An aspartate on one helix of the target, the transcriptional repressor PagR from a Flavobacteriales bacterium, places a negative charge amid nonpolar side chains. A nanobody is modelled against this site. Every structure and outcome here is a prediction, with no measured affinity behind it.

Target sequence: MIELKKLETASEMLKAIAHPMRIAIVDMLSDGKKLSVTEIHEALKIEQAVASHHLSILKNKGVLSHERMGKNCYYTLKHPRLSQIIICIDKCQNEI

Starting nanobody: QVQLVESGGGSVQAGGSLRLSCAASGSTSNIFIMGWYRQAPGKQRELVAAITLYGITYYADFVKGRFTISRDNAKNTVYLQMNSLKPEDTAVYYCKAGTFDLGDGGSIHDYWGQGTQVTVSS

Modelled complex:
């Protein structure tokens, strides 16, 4: 029996990832990388406030974790293999 | 709209090498993944290799380390370096770009090149 609450949680995570900017963030954090807000907004060439907004969405929906290391706050994928969803989506579209 | 232009195909003897290129133009900002597929006569099109915007790669099992996919983000171009080619690698190779379109729920669109012939003779 599939627990409905687990499906709801998975649905919220997928909705949070379903945005070009947030897909790019998930891709950047692949393979256990951790990055600060500064590193992310500079790489994406967007304002820090915009990057922080997207990171908050991903964190609040369980896609990212953050931790403080000294004066800096870093983000990581809560589940390191989540970036593989990008490859899976592409494969499924071309095999259906 | 994304346009893909493939190059680098041709004929080579077994054991040889070829480098395929695929340049993307048009509305390229939404591309999240690019890759190579191949189709031999009488066979289904199959994924060869793929690379994401930030460099996650995938290779089909039959590649066995012989091919390398890479990406030049400044040129929106992906490359497939094919080494140690075998006659069974003979196929039309297609470039594909996957894009993500924002809207309610989002949607994914695939764009394909016209293909480039690779022929490997024994």
């Amino acid at each position: 029996m599939i627990e409905l609450k687990k499906l709801e949680t998975a649905s919220e995570m997928l909705k949070a990832i379903a945005h070009p900017m947030r897909i790019a963030i998930v891709d950047m954090l692949s393979d256990g990388k951790k990055l600060s807000v500064t590193e992310i907004h500079e790489a994406l060439k967007i304002e820090q406030a915009v990057a922080s907004h997207h990171l908050s969405i991903l964190k609040n929906k369980g896609v990212l974790s953050h931790e403080r290391m000294g004066k800096n706050c870093y983000y990581t994928l809560k589940h390191p293999r989540l970036s593989q969803i990008i490859i899976c989506i592409d494969k499924c579209q071309n095999e259906i | 709209q994304v346009q893909l232009v493939e190059s680098g195909g041709g004929s080579v003897q077994a054991g040889g090498s070829l480098r395929l290129s695929c340049a993307a133009s048009g509305s390229t900002s939404n591309i999240f993944i690019m890759g190579w597929y191949r189709q031999a006569p009488g066979k289904q099109r199959e994924l060869v290799a793929a690379i994401t915007l930030y460099g996650i790669t995938y290779y089909a099992d039959f590649v066995k380390g012989r091919f390398t996919i890479s990406r030049d983000n400044a040129k929106n171009t992906v490359y497939l370096q094919m080494n140690s080619l075998k006659p069974e690698d003979t196929a039309v190779y297609y470039c594909k770009a996957g894009t993500f379109d924002l809207g309610d729920g989002g949607s994914i669109h695939d764009y394909w090149g016209q293909g480039t012939q690779v022929t490997v003779s024994s």

Numbering is sequential along each chain, not an antibody scheme. That aspartate, target D90, initially meets binder I33, Y37 and K96. CDR2 lies against target D27, and CDR3 reaches target P20. All substitutions are in the binder, and each variant is built on the running best and compared with it.

## Variant 1

Q: CDR2's Y58 packs on target I87 and K91, hydrogen bonding to the latter, while CDR3's D101 has no steady contact. What do Y58->H and D101->S do?

A: The variant comes out ahead in the prediction and becomes the running best. H58 keeps the packing without the hydrogen bond, and S101 stays free. That bond appears dispensable, though the contacts do not explain the gain.

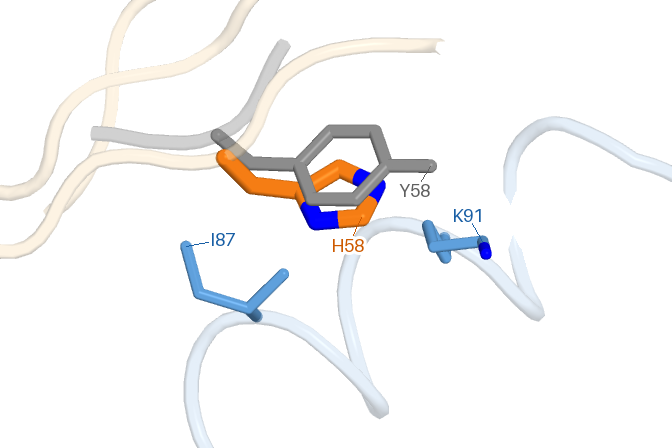
Y58->H beside target I87 and K91, with the old side chain gray, the new one orange and target residues blue. Only one of the repeated predictions is pictured each time, with dashes for its possible hydrogen bonds; a bond that most other predictions lack is treated as absent in the text.

## Variant 2

Q: I33 in CDR1 rests against target D90, and G55 in CDR2 grazes target D27. How do I33->L and G55->R fare?

A: They underperform badly in silico and are dropped. No reliable pose emerges, so neither substitution can be singled out.

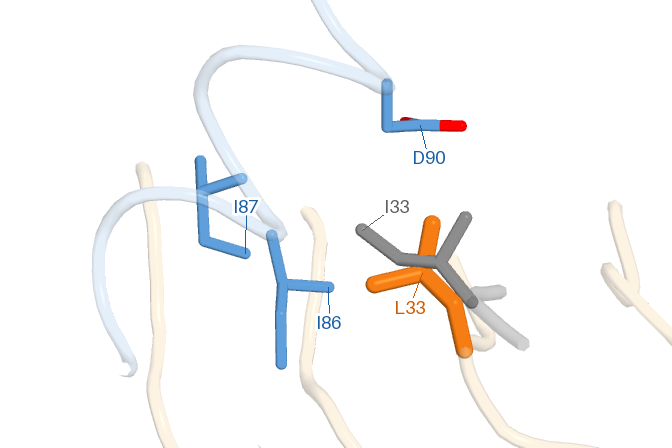
I33->L with target I86, I87 and D90.

## Variant 3

Q: CDR2's Y54 contacts target D27 and M28, and CDR3's F100 covers target P20 and I23. What follows from Y54->H with F100->L?

A: This is a far poorer predicted binder, and it is set aside. Its placement is uncertain, but shrinking both aromatic side chains may sacrifice nonpolar packing.

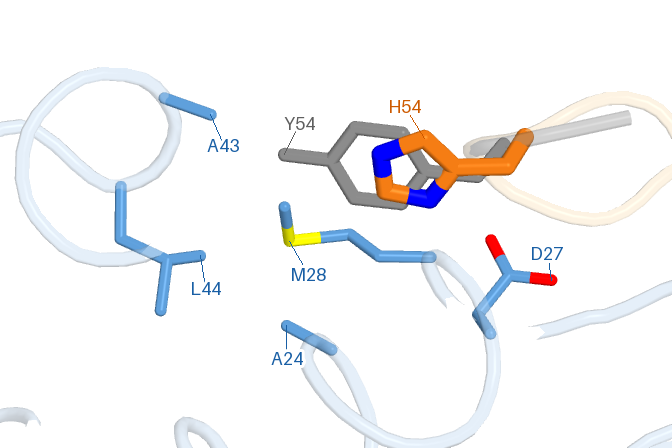
Y54->H with target A24, D27, M28, A43 and L44.

## Variant 4

Q: I56 in CDR2 touches target D27, S30, S83 and I87, and L102 in CDR3 lies on target H19 and P20. What about I56->M and L102->S?

A: The pair outperforms the running best in silico and replaces it. M56 leaves target D27 and reaches I86, while S102 only brushes target P20. Flexible methionine may fit the isoleucine patch better, though its effect is not isolated.

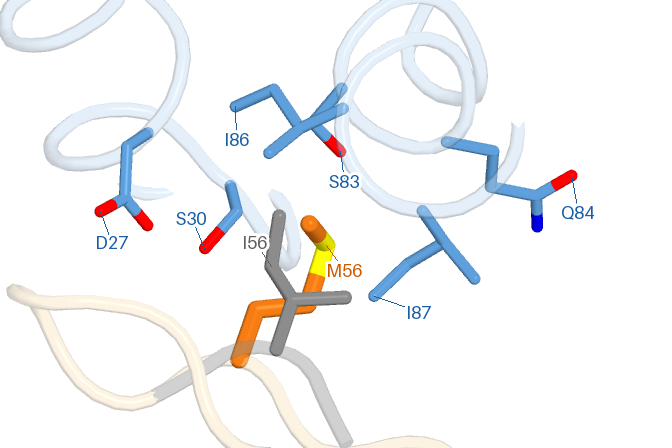
I56->M among target D27, S30, S83, I86 and I87.

## Variant 5

Q: CDR2's L53 hydrogen bonds through its backbone to target D27, and CDR3's I108 packs on target I89 and Q93. Where do L53->T and I108->Y lead?

A: They are predicted to stabilize the complex and are carried forward. T53 retains the backbone bond. Y108 keeps the packing and adds a hydrogen bond to target D90, plausibly because its ring carries a hydroxyl within reach.

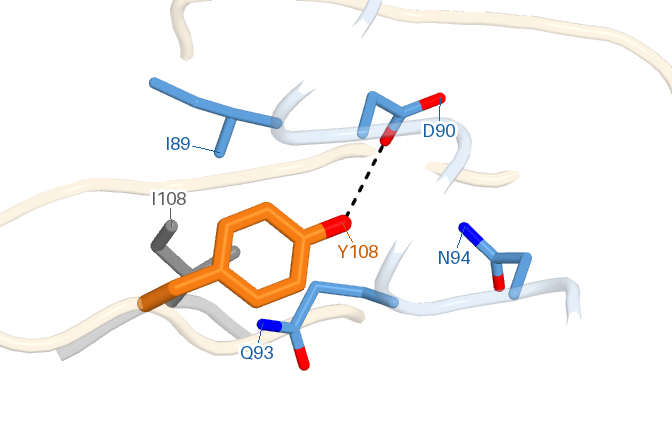
I108->Y with target I89, D90, Q93 and N94.

## Variant 6

Q: In CDR3, G98 skims target D90 and G103 has no lasting contact. What happens with G98->S and G103->R?

A: The variant falls far behind in the prediction and is not kept. Without a dependable pose, contacts cannot say why.

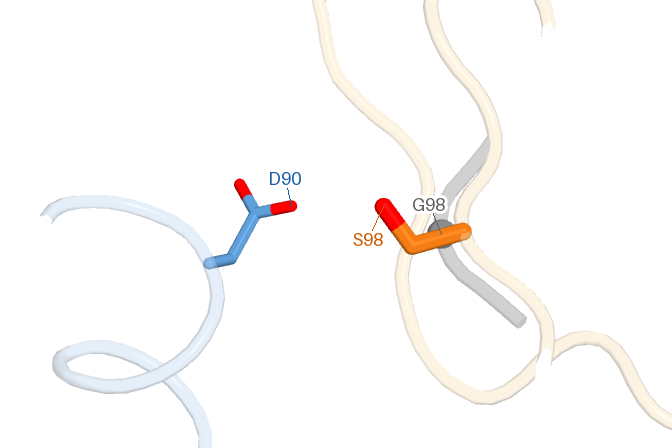
G98->S near target D90, with the variant laid onto the earlier design's pose.

## Variant 7

Q: CDR3's H109 has no steady contact, and D110 just reaches target N94. Do H109->N and D110->A matter?

A: Together they give a better predicted binder, the new running best. Neither new residue holds a contact. D110 lay near target D90 in the starting design, so removing its charge may ease repulsion.

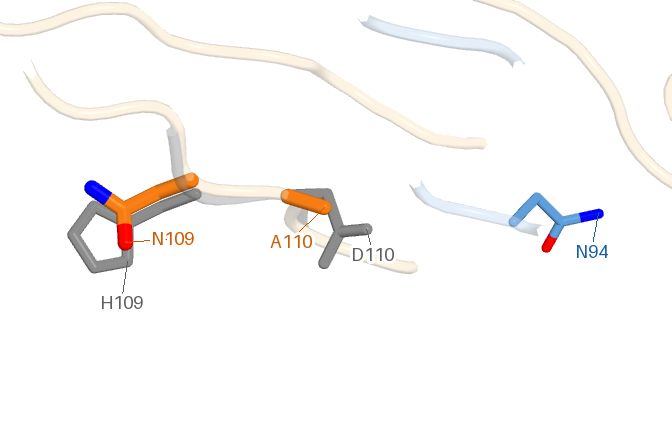
D110->A and H109->N near target N94.

## Variant 8

Q: CDR3's G98, G103 and S107 now lack steady contacts, and G105 grazes target A18. What comes of G98->S, G103->R, G105->P and S107->K?

A: This variant comes out ahead in the prediction, and all four substitutions stay. S98 hydrogen bonds to target D90, P105 packs on target K15, R103 brushes target A18 and H19, and K107 stays free. Binder D104 gains a salt bridge to target R22.

Proline may help organize the loop. The first two substitutions fared badly in variant 6, so their effect seems to depend on the surrounding sequence.

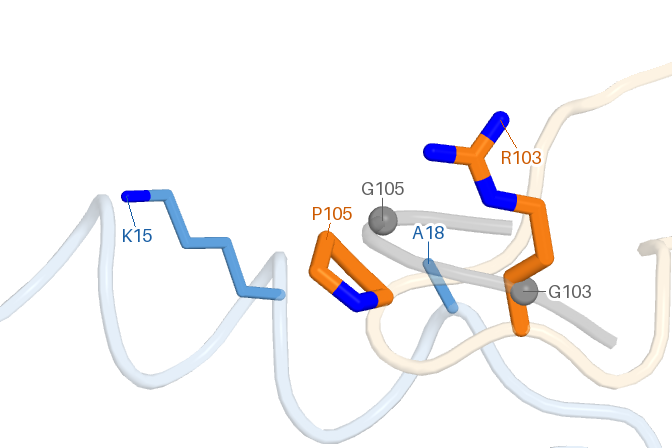
G105->P and G103->R with target K15 and A18.

## Variant 9

Q: I33 packs on target I87 and D90, and CDR3's D104 pairs with target R22. How are I33->Y and D104->W received?

A: They are predicted to destabilize the complex greatly and are discarded. No trustworthy pose results. Tyrosine may crowd the helix, and tryptophan cannot form the salt bridge.

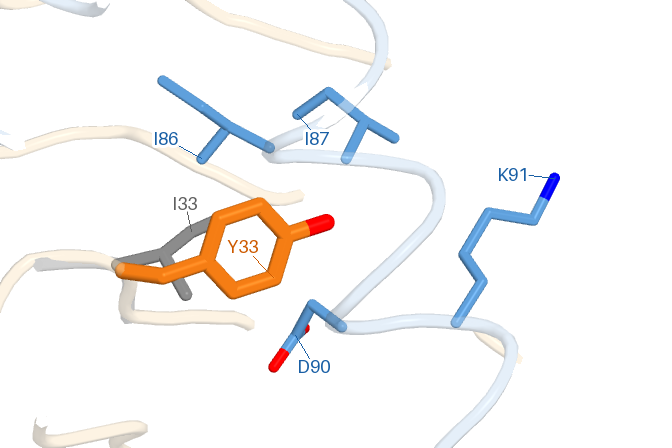
I33->Y with target I86, I87, D90 and K91, with the variant laid onto the earlier design's pose.

## Variant 10

Q: In CDR1, F32 packs on target I23 and I86, next to I33 on target I87 and D90. What do F32->L and I33->P bring?

A: The result is a much poorer predicted binder, so the running best stands. L32 keeps its partners and adds target D27, but P33 loses target I87. Proline may also distort the loop.

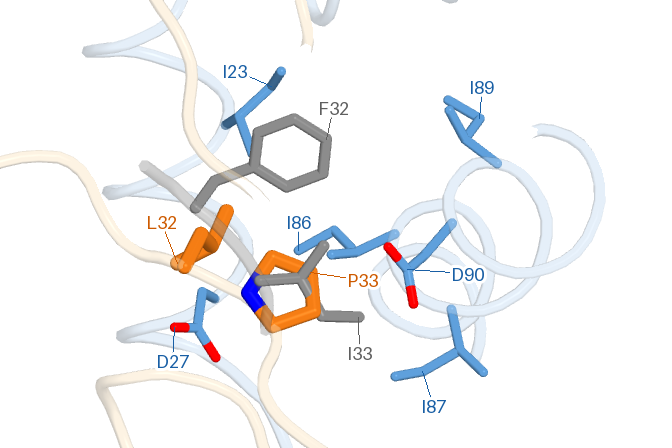
F32->L and I33->P with target I23, D27, I86, I87 and D90.

## Variant 11

Q: Y54 lies on target A24, D27 and M28, with a backbone hydrogen bond to D27, while S101 brushes target P20. What of Y54->L and S101->D?

A: The pair underperforms in silico and is left behind. L54 still packs, but both it and T53 lose their backbone bonds to target D27. The aromatic ring may help position CDR2, although D101, still brushing target P20, could share the blame.

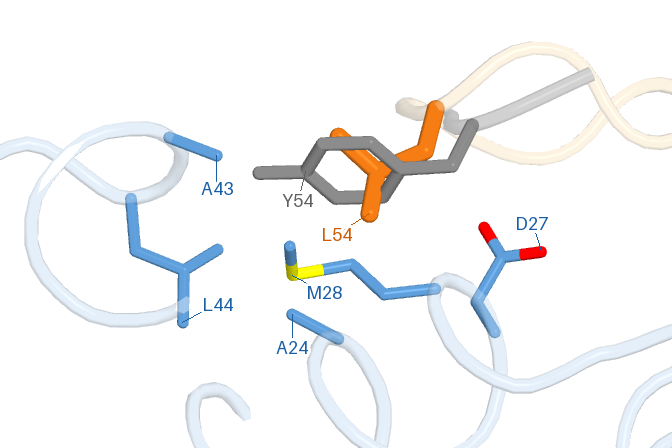
Y54->L with target A24, D27, M28, A43 and L44.

## Variant 12

Q: H58 packs on target I87, and CDR3's K96 binds target D90 by a salt bridge and a hydrogen bond to its backbone. What changes with H58->P and K96->R?

A: The prediction puts this variant far behind, and it is dropped. P58 keeps its contact and R96 the salt bridge, but the backbone bond disappears, as does the pairing of D104 with target R22. Charge alone may not suffice at 96, or proline may disturb the strand at 58.

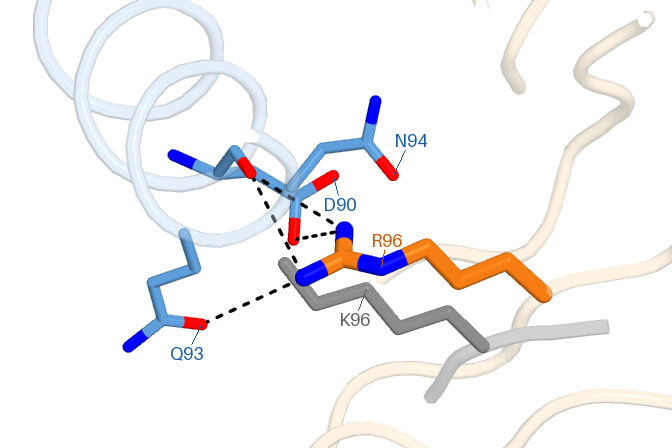
K96->R with target D90, Q93 and N94.

## Variant 13

Q: In CDR3, S102 lightly touches target H19 and P20, and G106 forms a backbone-to-backbone hydrogen bond with target A18. How do S102->R and G106->K turn out?

A: They underperform severely in silico and are not retained. R102 packs on target P20, but K106 loses contact, and D104 parts from target R22. Glycine may permit a backbone shape that lysine resists.

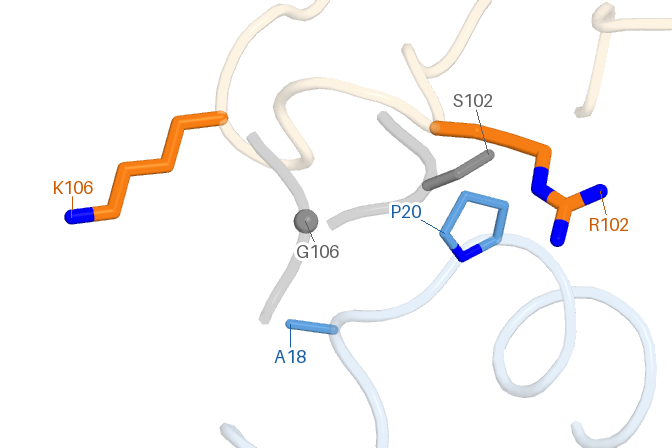
S102->R and G106->K with target A18 and P20.

## Variant 14

Q: Y54 sits on target A24, D27 and M28, while F100 spans target A18, H19, P20, I23 and I89. What results from Y54->L with F100->I?

A: A far poorer predicted binder results, leaving the running best in place. L54 loses target A24, T53 again loses its bond to target D27, and I100 falls short of target I89. The drop exceeds that of variant 11, which shares Y54->L, suggesting that phenylalanine's reach matters.

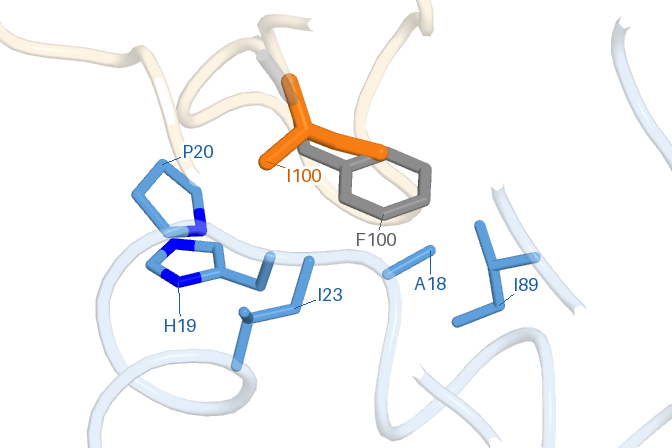
F100->I with target A18, H19, P20, I23 and I89.

## Variant 15

Q: I33 meets target I87 and D90, while Y108 packs on target I89 and Q93 and hydrogen bonds to D90. What is the effect of I33->V and Y108->I?

A: The variant comes out far behind in the prediction and is rejected. V33 loses target I87, and I108 keeps only target Q93. Both side chains are probably too short, and isoleucine has no hydroxyl to offer.

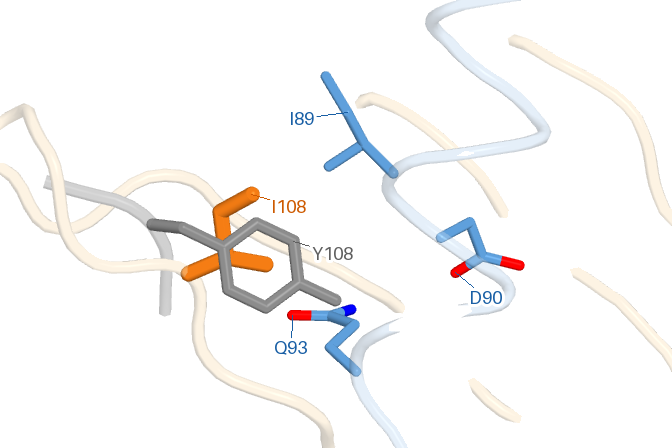
Y108->I with target I89, D90 and Q93.

## Variant 16

Q: S98 hydrogen bonds to target D90, and P105 rests on target K15. Where do S98->A and P105->L leave the design?

A: They are predicted to destabilize the complex and are not adopted. A98 only skims target D90, L105 makes no steady contact, and D104 loses target R22. The missing hydroxyl, a looser loop or both may be responsible.

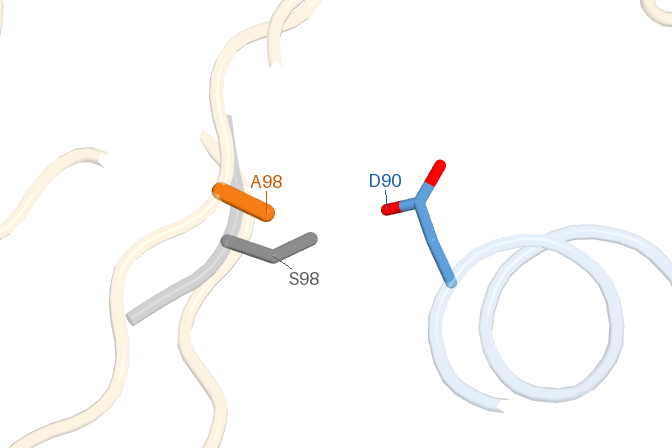
S98->A beside target D90.

## What the target wants

The overall best is variant 8, a far better predicted binder than the start, with a confidently modelled interface.

Final nanobody: QVQLVESGGGSVQAGGSLRLSCAASGSTSNIFIMGWYRQAPGKQRELVAAITTYGMTHYADFVKGRFTISRDNAKNTVYLQMNSLKPEDTAVYYCKASTFSSRDPGKYNAYWGQGTQVTVSS

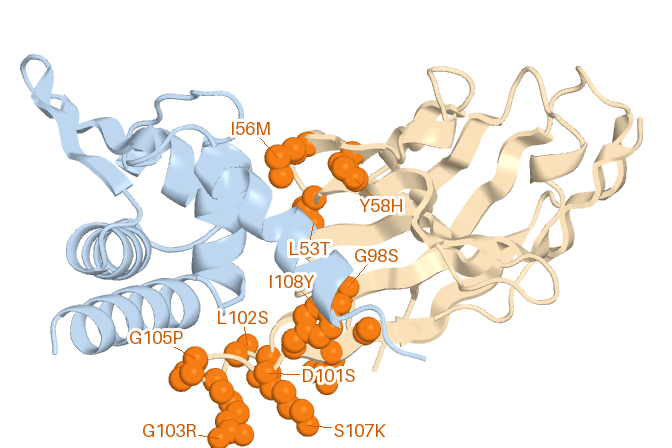
The final complex, with the target pale blue, the binder pale orange and side chains that differ from the start as orange spheres.

Substitutions were made in groups, so preferences at single positions remain inferences. The predictions favor surrounding target D90 with hydrogen bond donors: binder K96, which also supplies positive charge, and the hydroxyls of Y37, S98 and Y108. Target D27 is met by binder T52 and the backbones of T53 and Y54.

For packing, they favor binder F32, I33 and M56 against target I86 and I87, an aromatic Y54 over target A24 and M28, and F100 reaching from target P20 to I89. Binder D104, P105 and G106 hold the CDR3 loop against target R22, K15 and A18, respectively.

The predictions argue against an acidic residue at binder position 110, smaller side chains at 54, 100 or 108, and proline at 33 or 58. They also discourage replacing binder I33, K96 or G106: every variant that does so comes out far behind.